The target is a (2Fe-2S) ferredoxin domain-containing protein from Cyanophyceae. Its binding site consists mainly of strands and adjoining loops, and the binder is a 113-residue nanobody.

Target sequence: MVSSQLPAGRVVLICQNTACRKAGAAAVATAFEATLQAAAIPEVTLQRCRCLGQCGNGPMVLVLPEQIWYHRVAVDQVVAIVESHLQHGVPVQAWLYRKFHPASGHRSRNR

Starting binder sequence: QVQLQESGGGLVQPGGSLRLSCAASGTIISRSVVGWYRQAPGKERELVASILTNGGKIYAESVEGRFTISRDNVKNTLYLQMNSLKPEDTAMYYCRDLYYRSWGQGTQVTVSS

The predicted pose of the binder on its target:
């Protein structure tokens, strides 16, 4: 089944503000581009964005429309985010930005 | 049914300004992720700006601080103030509740001398 059962029109936003870039956001964006292209997920786009107001906790990644925030994202986390969250709808709970996703927050069940 | 009606587009010279409006019904925009997309000829649609449920504002890097998104929750209306317009901003602009797949007719913005 190639059709997504997830909300249509996902956008992965990667903050490119100065602090996020110094923490590696350009490399993270490149990794997302390559990984998304390889996974061929037709309804997910990657966009670079201006400051998300959370600089200092970067690289910041925000997935819309779900409003799922990841912080301190490293290149080696990108494949897992794409596979678990973007392909299968299961956010990677251990990497969520706790300011907006408290520990008692959402949990997706993988069934 | 969610209905979003865009207006405010037009022809403007480089450096000019336009304000786009989006009247919404069938959804409460303060409870959703809403935003503006644009599609230039020969390009894919891109998110230009969005407002999150907590009021946080998101802007594409490409708009470089020239655009301001806002909403009026009493009128259930979303706005995009576009300043310092460039030819690269020429596109069809769409308002969208990001949970919905369908696209409306949009409003054309053309930046040309």
């Amino acid at each position: 089944m190639v059709s997504s059962q997830l909300p249509a029109g996902r956008v992965v936003l990667i903050c490119q503000n100065t602090a996020c870039r110094k923490a590696g956001a350009a490399a993270v964006a490149t990794a997302f581009e390559a990984t998304l292209q390889a996974a061929a997920i037709p309804e997910v786009t990657l966009q670079r964005c201006r400051c998300l107001g959370q600089c200092g906790n970067g690289p910041m990644v925000l997935v819309l429309p779900e409003q799922i925030w990841y912080h301190r994202v490293a290149v080696d986390q990108v494949v897992a985010i794409v596979e678990s969250h973007l392909q299968h709808g299961v956010p990677v709970q251990a990497w969520l930005y706790r300011k907006f996703h408290p520990a008692s927050g959402h949990r997706s069940r993988n069934r | 049914q969610v209905q979003l009606q865009e207006s405010g587009g037009g022809l403007v010279q480089p450096g000019g300004s336009l304000r786009l409006s989006c009247a919404a019904s069938g959804t409460i925009i303060s409870r959703s992720v809403v935003g503006w997309y644009r599609q230039a000829p020969g390009k894919e649609r891109e998110l230009v700006a969005s407002i999150l449920t907590n009021g946080g504002k998101i802007y594409a890097e490409s708009v470089e601080g020239r655009f301001t998104i806002s909403r009026d929750n009493v009128k259930n209306t979303l706005y995009l103030q576009m300043n310092s317009l460039k030819p690269e901003d020429t596109a069809m602009y769409y308002c969208r509740d990001l949970y919905y797949r369908s696209w409306g007719q949009g409003t054309q913005v053309t930046v040309s001398s």

Numbering is sequential along each chain rather than by an antibody scheme. Initially, the binder's CDR loops meet the target around L62, L64, P65, Q67 and W69, while its backbone hydrogen-bonds to target Q47, R48 and R50. All structures and binding changes are computed predictions, unconfirmed by measurement. Each variant carries replacements in the binder and is made from the working design, the best so far.

V33S replaces a CDR1 valine that rests against target L64, P65 and Q67. Relative to the starting design, it is predicted to make the nanobody a far poorer binder, and it is dropped. No reliable pose emerges. Serine is probably too small and polar to cover this largely nonpolar patch.

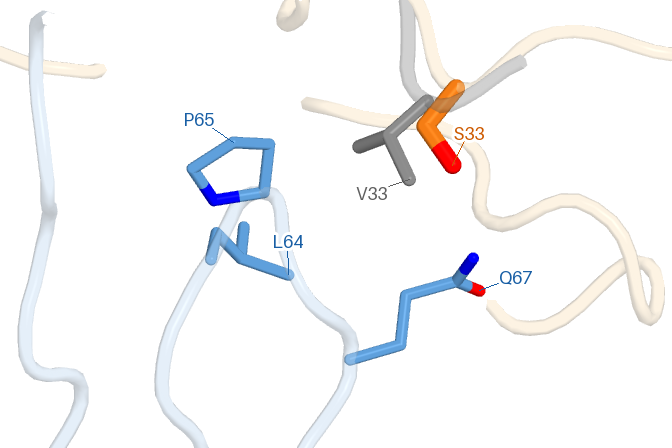
V33S is overlaid on the earlier pose near target L64, P65 and Q67, with the old side chain gray, the new one orange and target residues blue. Here and below, any dashes link polar atoms that lie close in one sampled model; the text follows the consensus of the predictions, so the two can differ.

L98Y changes a CDR3 leucine that contacts target L64 and P65. Owing to this replacement, the modelled complex weakens greatly, so leucine stays. The binder cannot be placed with confidence, perhaps because the tyrosine ring is too bulky for the space.

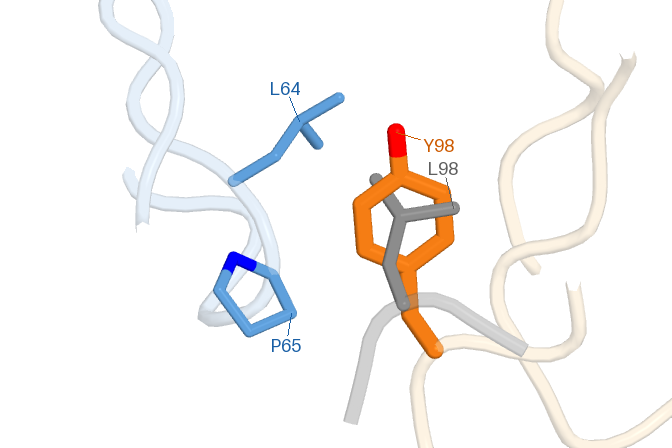
L98Y is shown with target L64 and P65.

G56M adds a side chain at a CDR2 position with no steady target contact. The predicted verdict is improved binding, and the variant becomes the working design. The methionine lies against target W69, where its flexible, sulfur-containing chain probably buries more of the aromatic ring.

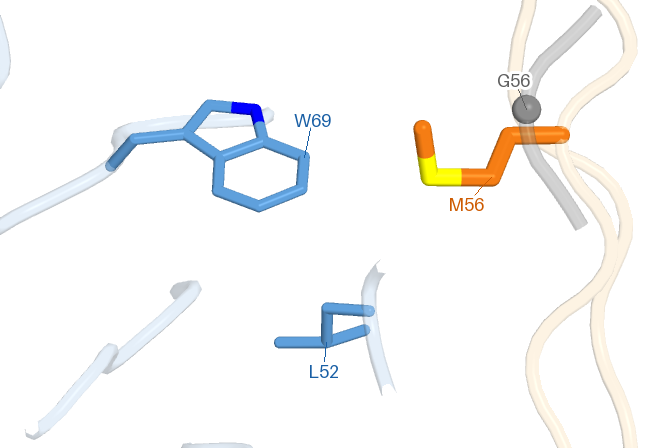
G56M is shown with target L52 and W69.

R101G removes a CDR3 arginine that rests on target A8. Against the working design, predicted binding is a tie, and the replacement is not kept. Glycine makes no lasting contact, while binder E64 gains one with target R50. The arginine appears to contribute little overall.

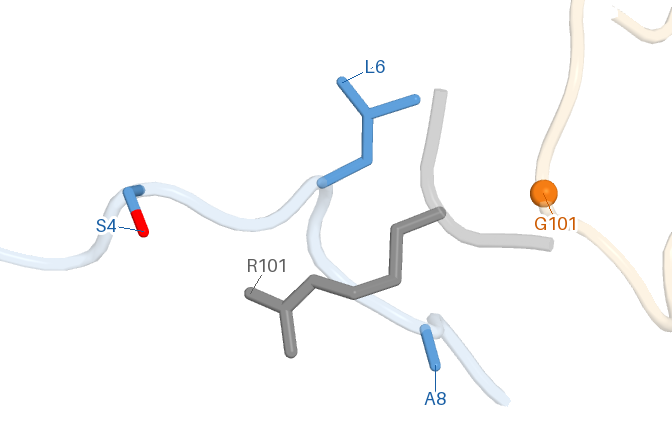
R101G is shown with target S4, L6 and A8.

L98E puts an acid in place of the leucine, which now contacts target L64. Relative to the working design, the variant is predicted to be a poorer binder and is set aside. Glutamate meets target P65 instead, and its charge probably suits this nonpolar surface less well.

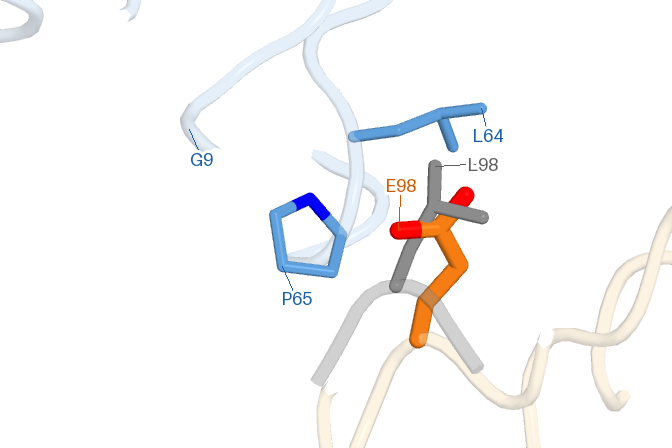
L98E is shown with target G9, L64 and P65.

L98Y, this time alongside binder M56, again replaces the leucine lying against target L64. Owing to the replacement, the computed complex weakens greatly, and the working design stands. As before, no dependable pose results, consistent with limited room for a ring.

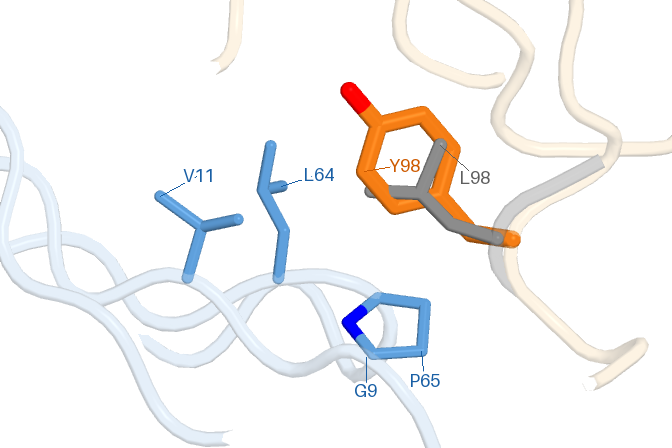
L98Y is shown with target G9, V11, L64 and P65.

Y100K changes a CDR3 tyrosine that only grazes target A8. The predicted verdict is essentially unchanged binding, and the variant is not adopted. Lysine likewise just brushes target A8, suggesting that this position is too peripheral for its chemistry to matter much.

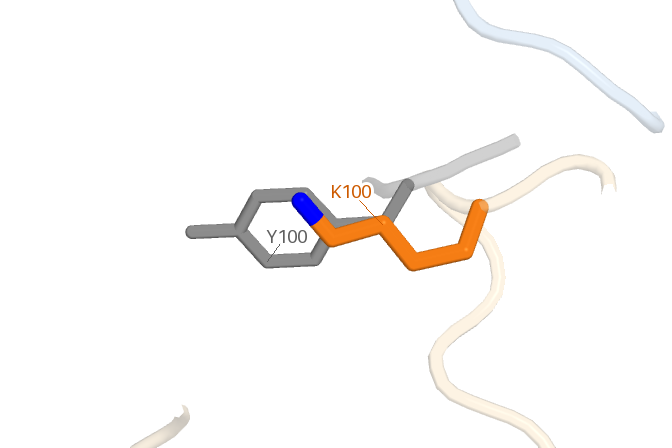
Y100K is shown with no target residue near enough to draw.

M56Q exchanges the methionine on target W69 for a polar residue of similar length. The predicted comparison with the working design is a tie, so methionine stays. Glutamine still covers target W69 and adds a hydrogen bond to the backbone of target L52. Reaching the ring may matter more here than being strictly nonpolar.

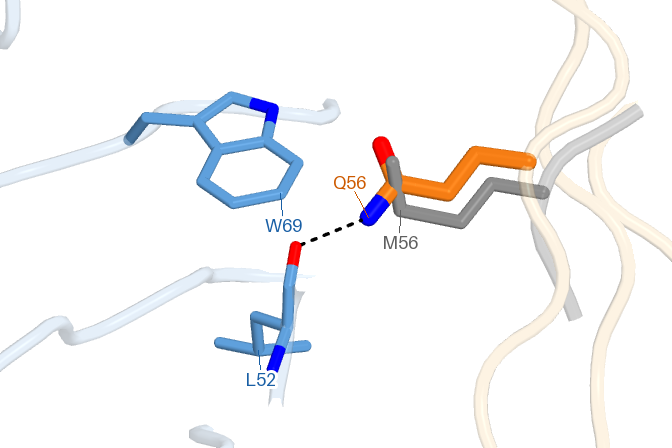
M56Q is shown with target L52 and W69.

L98Y/Y99N/R101G alters CDR3, where binder L98 contacts target L64 and binder R101 contacts target A8. Binder Y99 leans on target P65 and hydrogen-bonds to its backbone and to target Q67. Relative to the working design, the combination gives a far poorer predicted binder and is discarded. The new Y98 sits on target P65, while binder N99 and G101 make no steady contact. Binder L47 gains contact with target L13, and binder R96 hydrogen-bonds to the backbone of target A8. L98Y could account for the loss, since it does comparable harm alone.

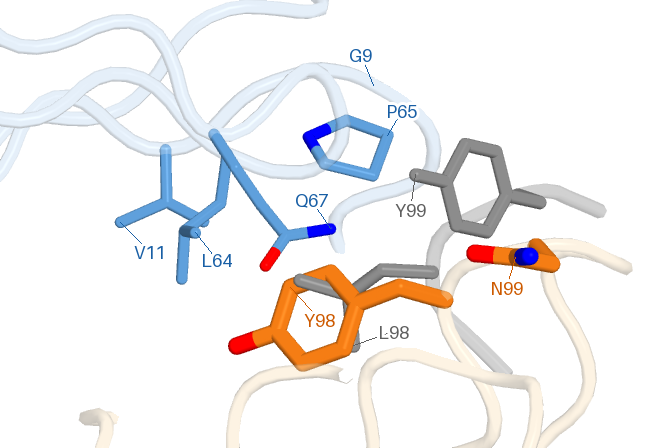
L98Y and Y99N are shown with target G9, V11, L64, P65 and Q67.

S50T/L52V/R96Q replaces binder S50, which grazes target L64, binder L52, which presses against that same leucine, and binder R96, which skims target A8 and G9. Owing to these replacements, the modelled complex weakens greatly, and none is kept. No reliable pose is found. The shorter valine may fail to reach target L64, but the individual effects cannot be separated.

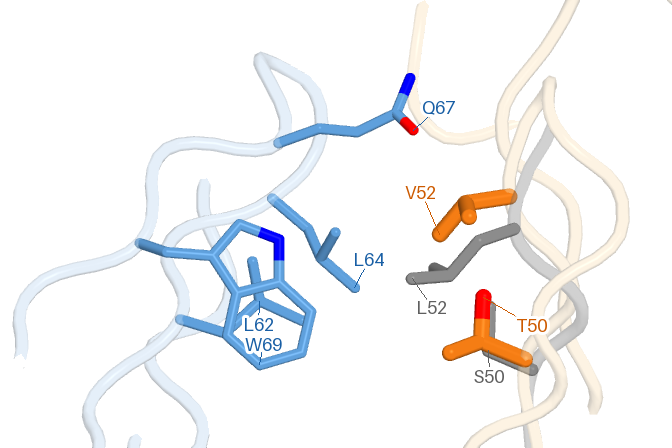
L52V and S50T are shown with target L62, L64, Q67 and W69.

S32N/Y99N/Y100K changes a CDR1 serine with no steady contact and both CDR3 tyrosines. Binder Y99 rests on target P65 and hydrogen-bonds to its backbone and to target Q67, while binder Y100 grazes target A8. The predicted verdict is improved binding, and all three replacements join G56M in the working design. Binder N32 and K100 make no lasting contact, binder N99 only brushes target P65, and binder L47 gains contact with target L13. These contacts do not readily explain the gain, and no single replacement can be credited, but the hydrogen bonds of binder Y99 appear dispensable.

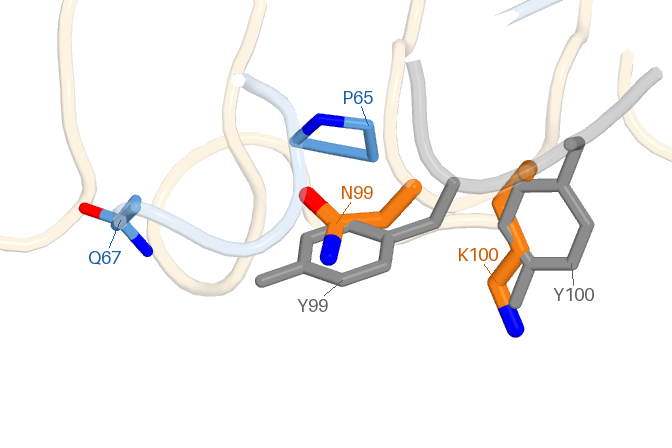
Y99N and Y100K are shown with target P65 and Q67.

R101G now removes an arginine that only skims target A8 and E43. Against the new working design, predicted binding is a tie, and arginine remains. Glycine has no steady contact, binder L47 leaves target L13, and binder M56 loses a contact that it makes with target F100 in the working design. None of these interactions seems decisive.

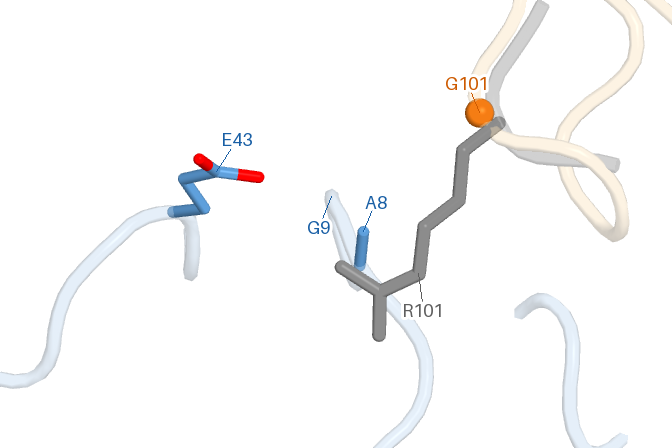
R101G is shown with target A8, G9 and E43.

S50T/T53F/I58V alters CDR2. Binder S50 grazes target L64, binder T53 nestles against target Q67 with backbone and side-chain hydrogen bonds, and binder I58 covers target L52 and L62. Relative to the working design, the variant is predicted to be a far poorer binder and is dropped. The new T50 still grazes target L64, binder F53 touches target Q67 without the hydrogen bonds, and binder V58 contacts target C49 and L52 but not L62. Both the lost bonds and the shifted packing plausibly contribute, though neither is tested alone.

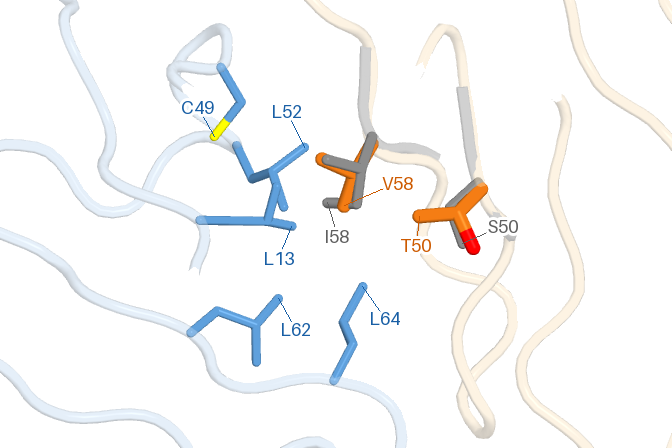
I58V and S50T are shown with target L13, C49, L52, L62 and L64.

I28L/R31E/R101G changes two CDR1 residues without steady contacts and the arginine that skims target A8 and E43. With these replacements, the computed complex holds about as before, and the working design stands. None of the new residues steadily engages the target, and binder L47 loses contact with target L13. Even the charge reversal is tolerated, probably because it lies outside the interface.

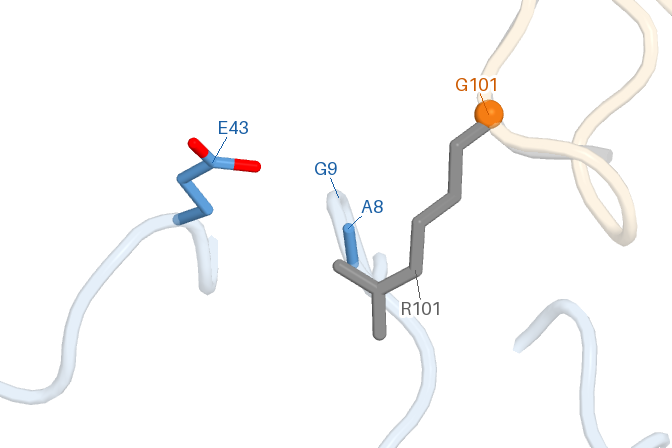
R101G is shown with target A8, G9 and E43.

L52F/I58K/Y59F replaces binder L52, which contacts target L64, binder I58, which contacts target L52 and L62, and binder Y59, whose backbone pairs with that of target R50. The predicted verdict is greatly reduced binding, and the variant is discarded. It has no trustworthy pose. A lysine charge among leucines or crowding by the ring at binder position 52 could be responsible, whereas Y59F should in principle preserve a backbone bond.

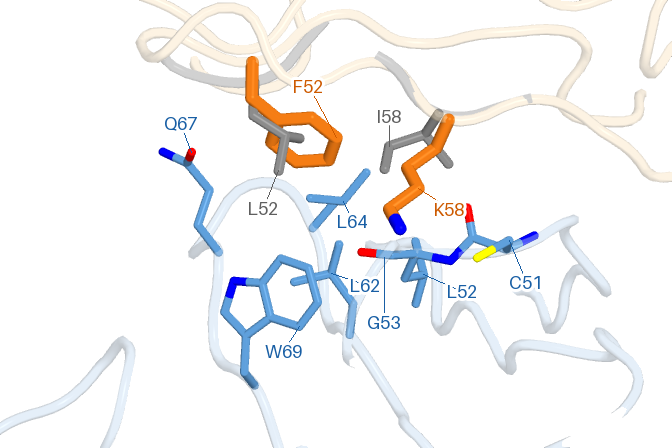
I58K and L52F are overlaid on the earlier pose near target C51, L52, G53, L62, L64, Q67 and W69.

L98E is applied to the current working design, whose leucine contacts both target L64 and P65. In predicted binding, the advantage goes to the working design, which is retained. Glutamate only brushes target V11 and P65, again suggesting that a charged side chain cannot reproduce leucine's nonpolar fit.

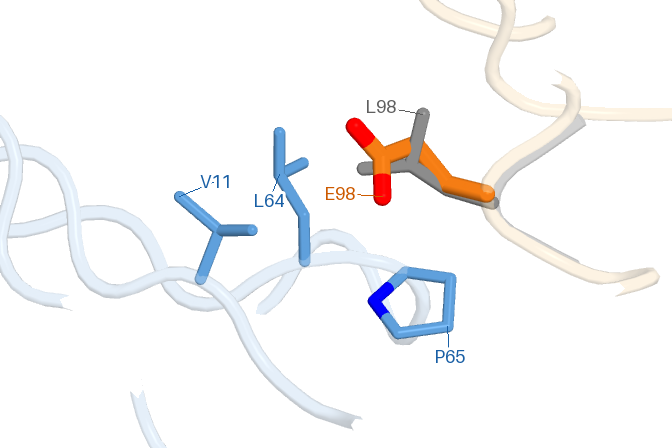
L98E is shown with target V11, L64 and P65.

S50D/L52P/R96S replaces the binder serine that grazes target L64, the leucine that presses on it, and the arginine that skims target A8 and G9. Relative to the working design, this gives a far poorer predicted binder, which is not kept. The new D50 lies against target L64, binder P52 meets target Q67 instead, and binder S96 has no steady contact. Binder E64 gains contact with target R50, but binder L47, T53 and M56 lose their packing against target L13, Q67 and F100, respectively. An acid beside a leucine and a proline constraining CDR2 are both plausible causes.

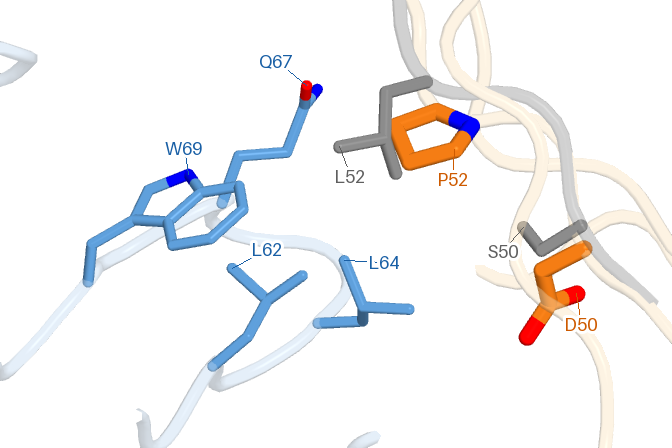
L52P and S50D are shown with target L62, L64, Q67 and W69.

The best design overall is S32N/G56M/Y99N/Y100K. It is predicted to bind far better than the starting design, with moderate confidence in the modelled interface.

Final binder sequence: QVQLQESGGGLVQPGGSLRLSCAASGTIISRNVVGWYRQAPGKERELVASILTNGMKIYAESVEGRFTISRDNVKNTLYLQMNSLKPEDTAMYYCRDLNKRSWGQGTQVTVSS

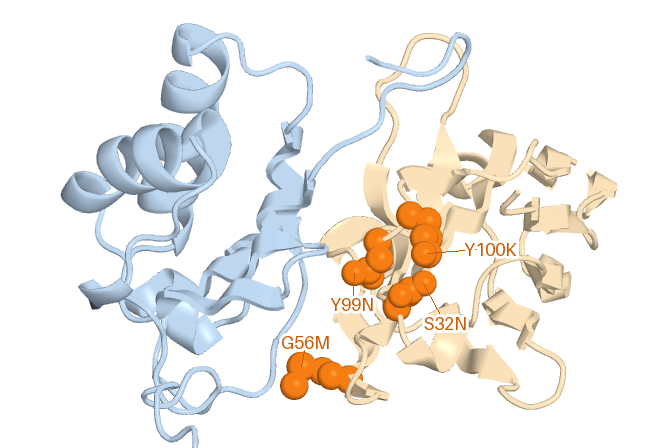
The final complex is shown with the target pale blue, the binder pale orange and the side chains that differ from the start as orange spheres.

The predictions favor a binder that covers target L64 and P65 with medium-sized nonpolar side chains, as binder V33 and L98 do. They also favor a side chain at binder position 56 long enough to reach target W69, with methionine and glutamine serving about equally. Binder L52 on target L64, binder I58 on target L52 and L62, and binder T53 hydrogen-bonded to target Q67 appear worth preserving, although that evidence comes only from combined replacements. In the model, binder L47, Y59 and E61 hold target Q47, R48 and R50 through backbone hydrogen bonds, and binder E61 forms a salt bridge with target R21, but none of these is tested separately.

Binder positions 28, 31, 100 and 101 tolerate the replacements tried, while S32N/Y99N/Y100K is favored as a set. The predictions argue against serine at binder position 33, against a bulky ring or an acid at position 98, and, less certainly, against putting charge or proline into the nonpolar face of CDR2.